# Mutating a nanobody against a SNED1 fibronectin domain

The target is a fibronectin type-III domain of human Sushi, nidogen and EGF-like domain-containing protein 1 (SNED1).

Target sequence: PPANLTAARVTATSAHVVWDAPTPGSLLEAYVINVTTSQSTKSRYVPNGKLASYTVRDLLPGRRYQLSVIAVQSTELGPQHSEPAHLYIITSPRD

Starting nanobody, numbered sequentially along the chain: EVQLVESGGGLVQPGGSLTLSCAASGSTSSIWYMAWYRQAPGKKRELVAGIDFTGRKTYMDSVKGRFTISRDNAKNSVYLQMNSLRAEDTAVYYCAAYAPIGHRYRAFAVYWGQGTLVTVSS

Predicted complex (target, then binder):
């Protein structure tokens, strides 16, 4: 799982999250960002295995979200994913 | 959800060629990776070749130079051209597709076809 997942910046409609950069030589090919509310989970596939941050956009103000970051690794058996790292955020109230 | 249908398997002599096809239907626009796997009796299933949505291809070492994976985006299909076939290539070949699933604990789901038998025998 991505280590040290934290929110660096949260606005009314977005959240910028950061995690530890993958080690040199890692076989990571991508990340999946899951955005979970009480009603649904939406997934975003990001084909960049060197990523250490992401900005989740189009959030509603004053709302609680669970953000999950999942690393995707190339293996001999095909793509495999890590256990997720989770972070709860609350967006700012509207302006 | 994605449905996959393989075709093209059969009996072929060593040194021969076959082309496997896999047609995807259903929610195909979300598929980001497709691959061929194979499983011989008594052995673990192994990844033979894969191709992602950008066209990047991977192959297991034993098939490099002999097998070619390709994709037809208009038909949502992938193909495996198998040349210079050997007895060791005998297996059931399965098509797989990787697509996102809206689940907080999982990054993707893998969808499988029914398999197509390839037999390489004199």
């Amino acid at each position: 799982p991505p280590a040290n997942l934290t929110a660096a910046r949260v606005t009314a409609t977005s959240a910028h999250v950061v995690w530890d950069a993958p080690t040199p030589g890692s076989l990571l090919e991508a990340y999946v960002i899951n955005v979970t509310t009480s009603q649904s989970t939406k997934s975003r596939y990001v084909p960049n295995g060197k990523l250490a941050s992401y900005t989740v956009r189009d959030l509603l103000p004053g709302r609680r979200y669970q953000l999950s970051v999942i690393a995707v690794q190339s293996t001999e058996l095909g793509p495999q994913h890590s256990e997720p790292a989770h972070l709860y955020i609350i967006t700012s109230p509207r302006d | 959800e994605v449905q996959l249908v393989e075709s093209g398997g059969g009996l072929v002599q060593p040194g021969g060629s076959l082309t496997l096809s896999c047609a995807a239907s259903g929610s195909t626009s979300s598929i980001w990776y497709m691959a061929w796997y194979r499983q011989a009796p008594g052995k673990k299933r192994e990844l033979v070749a894969g191709i992602d949505f950008t066209g990047r291809k991977t192959y297991m070492d034993s098939v490099k130079g002999r097998f070619t994976i390709s994709r037809d985006n208009a038909k949502n299909s992938v193909y495996l051209q198998m040349n210079s076939l050997r007895a060791e290539d005998t297996a059931v070949y399965y098509c797989a597709a990787y697509a996102p699933i809206g689940h907080r604990y999982r990054a993707f789901a893998v969808y499988w076809g029914q398999g197509t038998l390839v037999t390489v025998s004199s």

All structures and binding effects here are computed predictions, and none has been tested experimentally.

## Y33N+Y98M+Y105R

The binder's Tyr33 (CDR1) and Tyr98 (CDR3) rest against target Pro79, while its Tyr105 (CDR3) meets target His86. If Y33N+Y98M+Y105R were built, would it beat its parent, the starting design?

Probably not; it is predicted to fall short. No reliable bound arrangement emerges. Losing aromatic packing is a plausible cause, though no single mutation can be blamed.

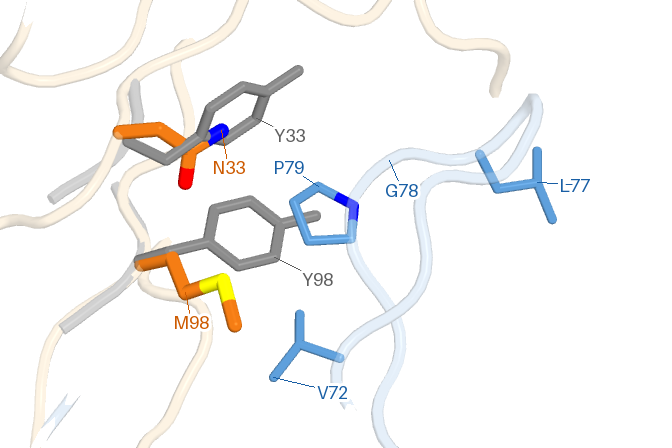
Y98M and Y33N overlaid on the parent near target Leu77 and Pro79, with old side chains gray, new ones orange and target residues blue. These views use one predicted model apiece and draw its polar contacts as dashes; the discussion ignores those that don't recur across predictions.

## R56K+Y98N+P100A

Binder Arg56 (CDR2) forms a salt bridge with target Glu29. In CDR3, Tyr98 touches target Pro79 and Pro100 grazes target Ser43. How does R56K+Y98N+P100A affect the bound state?

It is predicted to be destabilised, and the new contacts are uncertain. Lysine keeps the positive charge, so the lost tyrosine ring or a looser CDR3 may matter more.

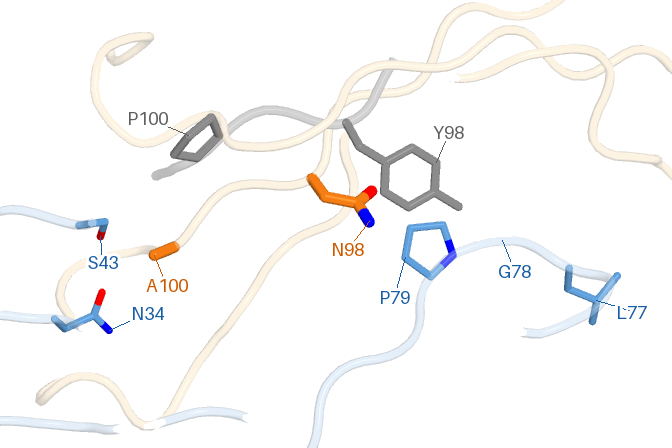
Y98N and P100A with target Asn34, Ser43 and Pro79.

## F53P

Phe53 in CDR2 lies against target Tyr45 and Pro47. After F53P, how well does the nanobody bind?

Probably less well than before. The model cannot place it with confidence. Proline has less reach than phenylalanine and restricts the backbone, either of which could disturb the contact with target Tyr45.

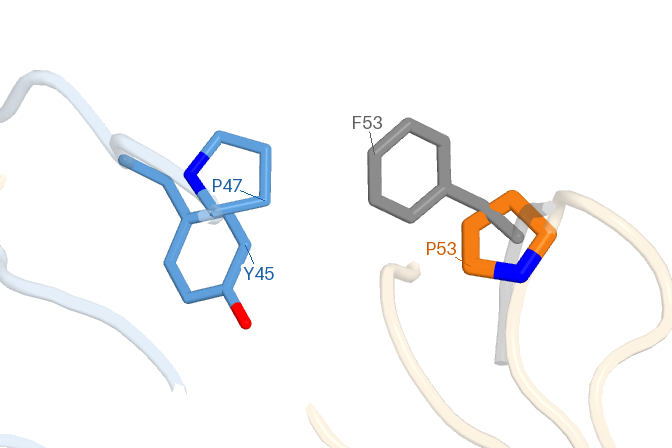
F53P overlaid on the parent beside target Tyr45 and Pro47.

## Y33L+F108Q

Binder Tyr33 touches target Pro79, and Phe108 in CDR3 nestles against target Val72, Pro79, Gln80 and His81. With Y33L+F108Q, would the binder hold on more firmly?

No, less firmly, the prediction says. Its position on the target is unresolved. Polar glutamine is probably a poor substitute for a ring lying on valine and proline, although Y33L may contribute.

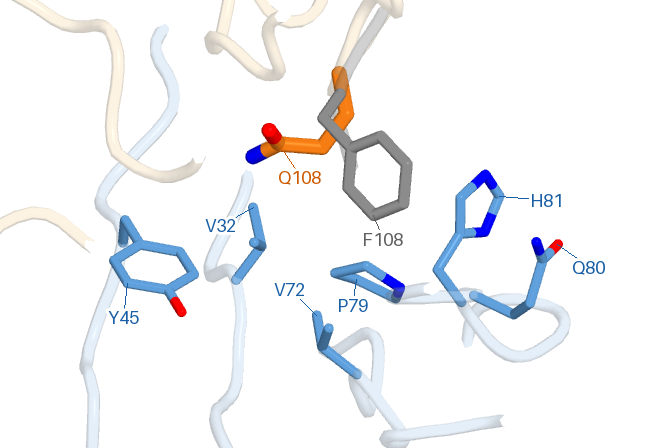
F108Q overlaid on the parent among target Val72, Pro79, Gln80 and His81.

## H103N

His103 in CDR3 makes a backbone hydrogen bond to Asn34, on a target strand. True or false: the H103N candidate binds less tightly than the parent.

False; it is predicted to bind more tightly and becomes the new parent. Asn103 keeps the bond, and neighbouring Arg104 gains its own backbone hydrogen bond to target Asn34. The smaller side chain may let the loop settle better along the strand.

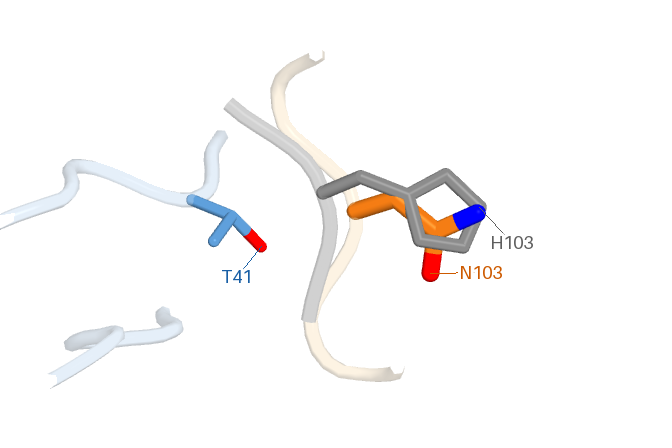
H103N beside target Thr41.

## W32S+A107N+F108S

Trp32 in CDR1 contacts target Tyr45. In CDR3, Ala107 tucks against target Val32, Ile70 and His81, and Phe108 covers the patch around target Pro79. Were the binder to carry W32S+A107N+F108S, how would it fare?

Likely far worse than the parent. There is no dependable model of the complex, but turning these hydrophobic side chains polar probably strips away much of the packing.

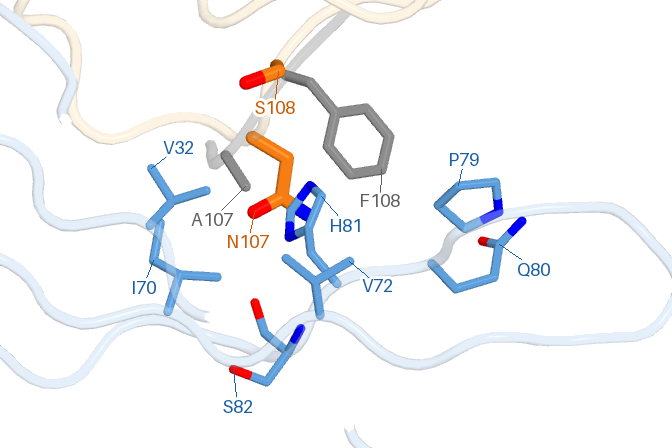
F108S and A107N overlaid on the parent near target Val32, Ile70, Val72 and His81.

## R104P

Besides its backbone bond to target Asn34, Arg104 in CDR3 touches the target's Thr36 and His86 and hydrogen-bonds to its Gln66. Assuming R104P were built, would it beat the parent?

Probably not; they are predicted to be about even, so the parent stays. Pro104 keeps the contact with target Thr36 and makes a backbone hydrogen bond to target Ser68. That bond and a stiffer loop may offset the lost contacts.

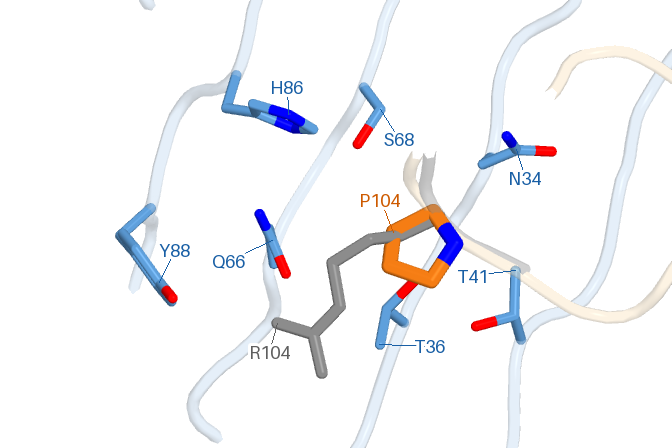
R104P among target Asn34, Thr36, Gln66, Ser68 and His86.

## W32Y+F53Y

The binder's Trp32 and Phe53 both lean on target Tyr45, and Phe53 also reaches target Pro47. What does W32Y+F53Y do to the bound state?

The model has it destabilised. Both tyrosines keep those contacts, and hydrogen bonds appear from binder Tyr32 to target His81 and from binder Ile101 to target Ser43. However, the nanobody shifts: its Asn103 and Arg104 lose their backbone bonds to target Asn34, and Arg104 leaves target Thr36. Those losses seem to outweigh the gains.

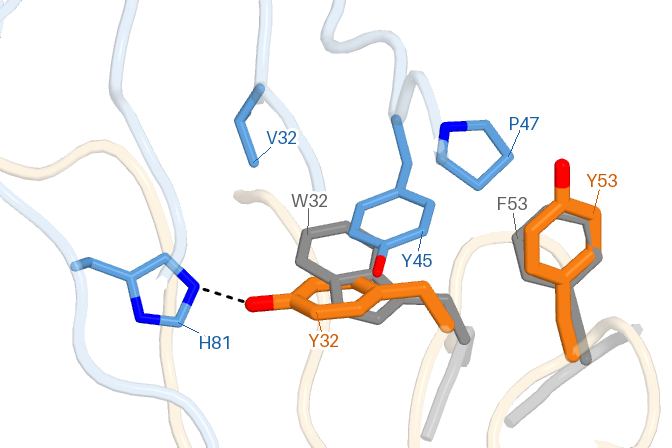
W32Y and F53Y with target Tyr45, Pro47 and His81.

## Y98R+A107V

Binder Tyr98 rests on target Pro79, and binder Ala107 on target Val32, Ile70 and His81. How well does the nanobody bind after Y98R+A107V?

Much less well, by prediction, with no clear bound position. Arginine brings charge to a nonpolar contact, and branched valine may crowd alanine's niche; either could be responsible.

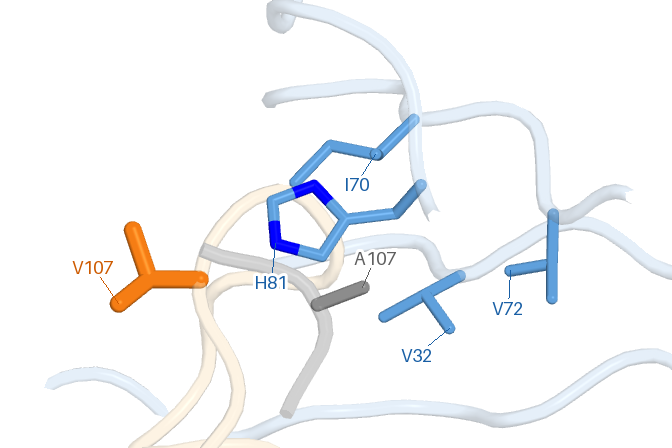
A107V overlaid on the parent against target Val32, Ile70 and His81.

## R56Y+N103D+F108V

In this parent, Arg56 only brushes target Glu29, Asn103 bonds to target Asn34, and Phe108 sits on the target's Pro79 patch. Would R56Y+N103D+F108V give a firmer hold?

No, a far weaker one is predicted, and the contacts cannot be read reliably. Valine may be too short to replace phenylalanine, but the other mutations could share the blame.

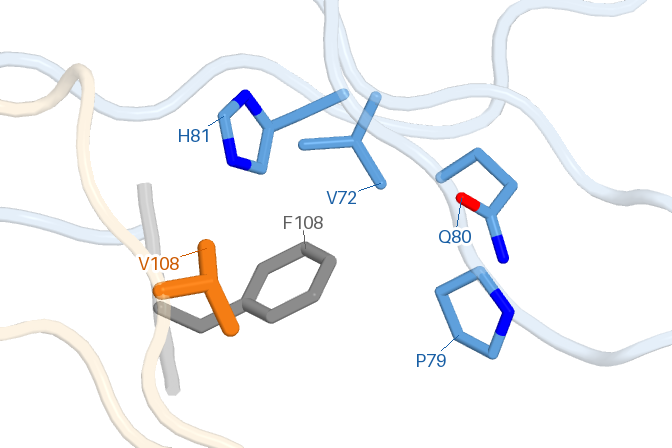
F108V overlaid on the parent near target Val72, Pro79, Gln80 and His81.

## N103Y

Binder Asn103 holds target Asn34 through a backbone hydrogen bond. True or false: N103Y binds less tightly than the parent.

True, according to the prediction. Tyr103 keeps the bond, so the contacts do not explain the drop. With histidine also ranking below asparagine, a bulky ring may be unwelcome here.

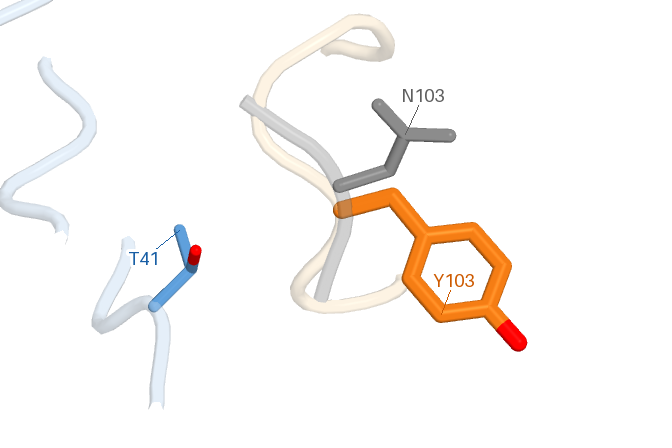
N103Y beside target Thr41.

## Y33R+N103R

Binder Tyr33 lies against target Pro79, while binder Asn103 bonds to target Asn34. How would a candidate carrying Y33R+N103R fare against the parent?

Likely far worse. No trustworthy complex emerges. A long, charged arginine could spoil the packing on proline, the fit of CDR3 along the strand, or both.

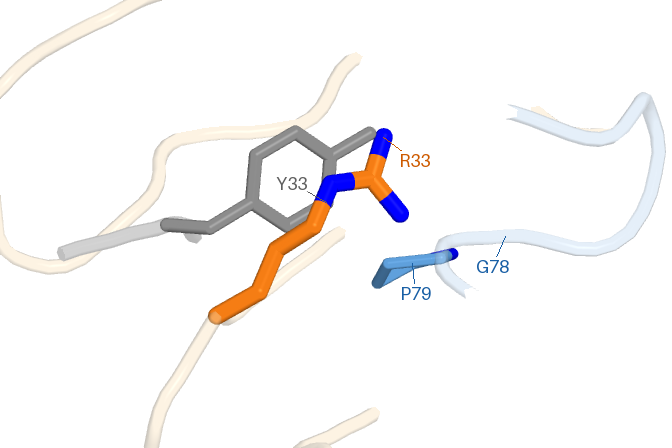
Y33R next to target Gly78 and Pro79.

## A107Y

The methyl group of binder Ala107 sits among target Val32, Ile70 and His81. If A107Y were made, would it outdo the parent?

Probably not; it is predicted to fall far short. Although its placement is uncertain, this lone mutation suggests that the niche has no room for a large aromatic ring.

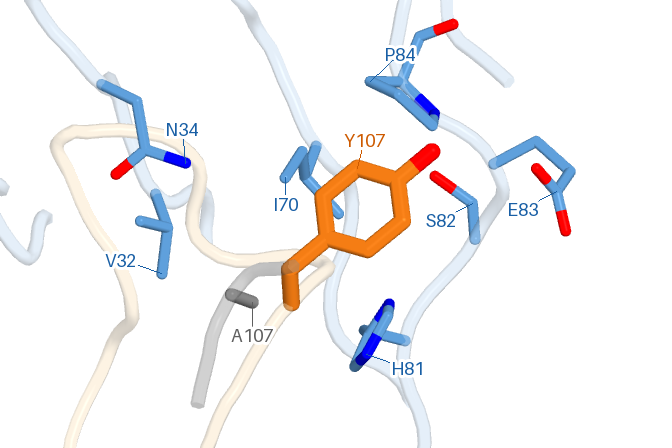
A107Y overlaid on the parent among target Val32, Ile70, His81 and Pro84.

## Y98F+F108T

The binder's Tyr98 and Phe108 both meet target Pro79, with Phe108 extending to target Val72, Gln80 and His81. How would you characterise the impact of Y98F+F108T on the bound state?

It is predicted to be strongly destabilised, and its geometry is unresolved. Y98F removes only a hydroxyl whereas F108T removes a whole ring, making the latter the likelier, though unproven, cause.

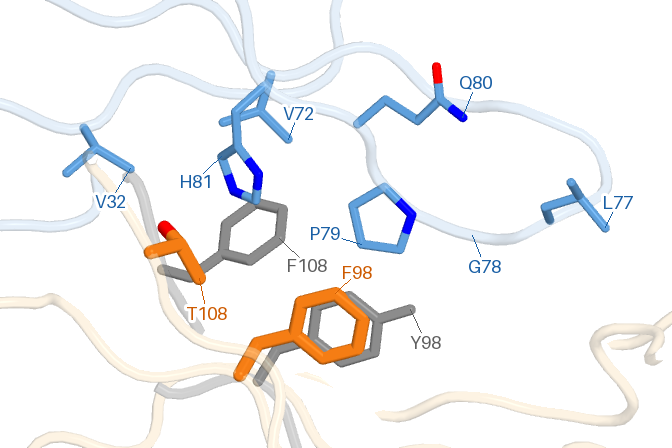
F108T and Y98F with target Val72, Leu77, Pro79 and His81.

## P100L+R104P

In CDR3, Pro100 touches target Ser43, and Arg104 contacts target Asn34, Thr36, Gln66 and His86. After P100L+R104P, how well does the nanobody bind?

Probably better than before, and both mutations join H103N in the parent. Leu100 spreads across target Val32, Ser43 and Tyr45, while Pro104 meets target Thr41 and makes a backbone bond to target Ser68. Binder Arg56 regains its salt bridge to target Glu29, and binder Gly102 gains a backbone bond to target Ser43, though binder Arg106 loses one to target Asn34.

Since R104P alone is about neutral, leucine's hydrophobic reach probably drives the gain, perhaps helped by the proline.

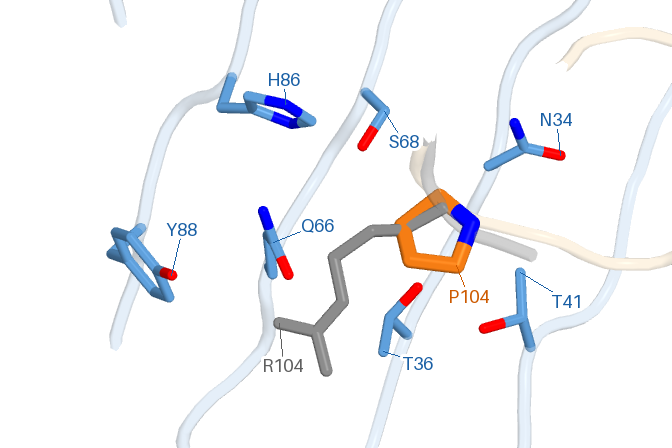
R104P with target Asn34, Thr36, Thr41 and Ser68.

## W32F+D52Y

Binder Trp32 now touches target Tyr45 and Pro79, while Asp52 in CDR2 has no lasting target contact. Given W32F+D52Y, would the binder hold on more firmly?

Yes, a firmer hold is predicted, and this candidate becomes the parent. Phe32 keeps tryptophan's contacts. Tyr52 lies against target Glu29 and Pro79 and hydrogen-bonds to target Ser74. Binder Arg56 also bonds to that serine, and binder Thr54 reaches target Pro47.

Filling unused space and removing a negative charge near target Glu29 could both help, although neither mutation is tried alone.

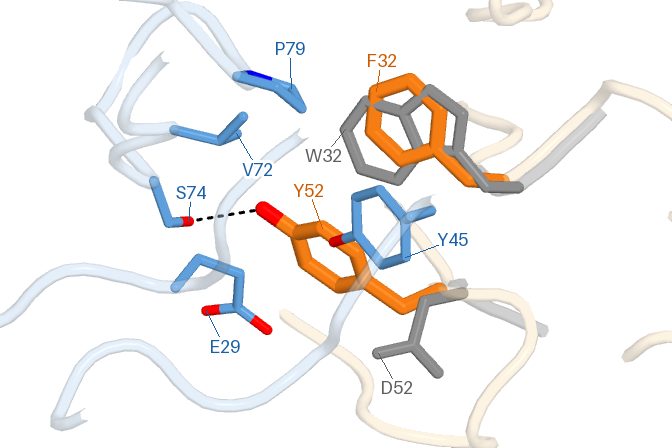
W32F and D52Y with target Glu29, Tyr45, Ser74 and Pro79.

## L100V+G102Q

In CDR3, Leu100 spans target Val32, Ser43 and Tyr45, and Gly102 has a backbone bond to that serine. True or false: L100V+G102Q binds less tightly than the parent.

False; predicted binding is roughly equal, and the parent is kept. Val100 retains only target Tyr45, and framework Leu47 loses touch with target Glu76. But Gln102 meets target Thr41, and binder Ile101 takes over the bond to target Ser43, so the changes appear to cancel.

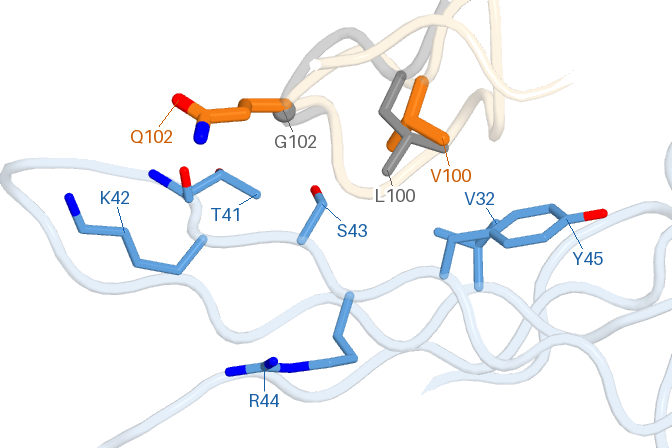
L100V and G102Q with target Val32, Thr41, Ser43 and Tyr45.

## Y52W+F53I+A107P

In CDR2, Tyr52 contacts target Glu29, Ser74 and Pro79, and Phe53 contacts target Tyr45 and Pro47. Binder Ala107 occupies the niche formed by target Val32, Ile70 and His81. Were the binder to carry Y52W+F53I+A107P, how would it fare?

Likely better than the parent, and all three mutations are kept. Trp52 covers target Glu29, Ser74 and Pro79 and adds Val72, though without tyrosine's hydrogen bond. Ile53 keeps only target Tyr45, and Pro107 preserves alanine's contacts. The binder's Gly102 and Pro104 lose their backbone bonds to the target.

Tryptophan's broader ring and a stiffer CDR3 may outweigh these losses, but the contributions cannot be separated.

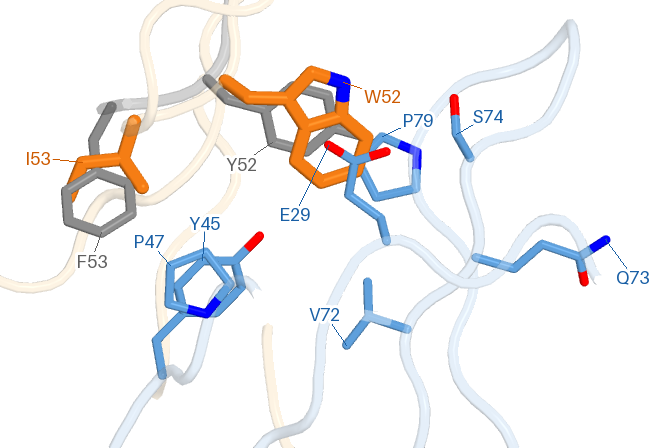
Y52W and F53I with target Glu29, Tyr45, Val72, Ser74 and Pro79.

## The resulting design

The best design overall carries W32F+D52W+F53I+P100L+H103N+R104P+A107P. It is predicted to bind far better than the starting nanobody, with a confidently modelled interface.

Final sequence: EVQLVESGGGLVQPGGSLTLSCAASGSTSSIFYMAWYRQAPGKKRELVAGIWITGRKTYMDSVKGRFTISRDNAKNSVYLQMNSLRAEDTAVYYCAAYALIGNPYRPFAVYWGQGTLVTVSS

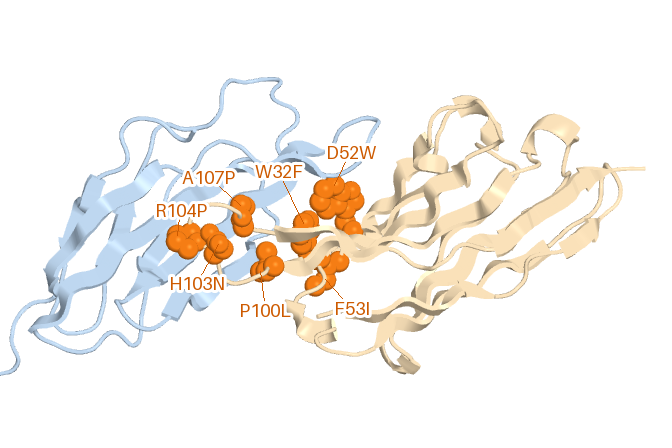
The final complex, with the target pale blue, the binder pale orange and side chains that differ from the start as orange spheres.

## What this target wants from a binder

The predictions favour aromatic rings around target Pro79, supplied by the binder's Phe32, Tyr33, Trp52, Tyr98 and Phe108. Every candidate that replaces Tyr33, Tyr98 or Phe108 ranks lower, though always with other mutations present. Around this core, binder Arg56 pairs with target Glu29, framework Tyr37 hydrogen-bonds to the backbone of target Leu77, and binder Tyr105 rests on target His86.

Against target Tyr45, the models favour hydrophobic side chains: phenylalanine or isoleucine at binder position 53, and leucine or perhaps valine at 100. Further along CDR3 they prefer compact residues, with asparagine at 103 bonding to target Asn34, and alanine or proline at 107 against target Val32, Ile70 and His81. Binder position 104 accepts arginine or proline.

The clearest things to avoid in the binder are tyrosine at 107 or 103 and proline at 53, each predicted to weaken binding by itself. Small or polar replacements for the rings around target Pro79 also look unfavourable.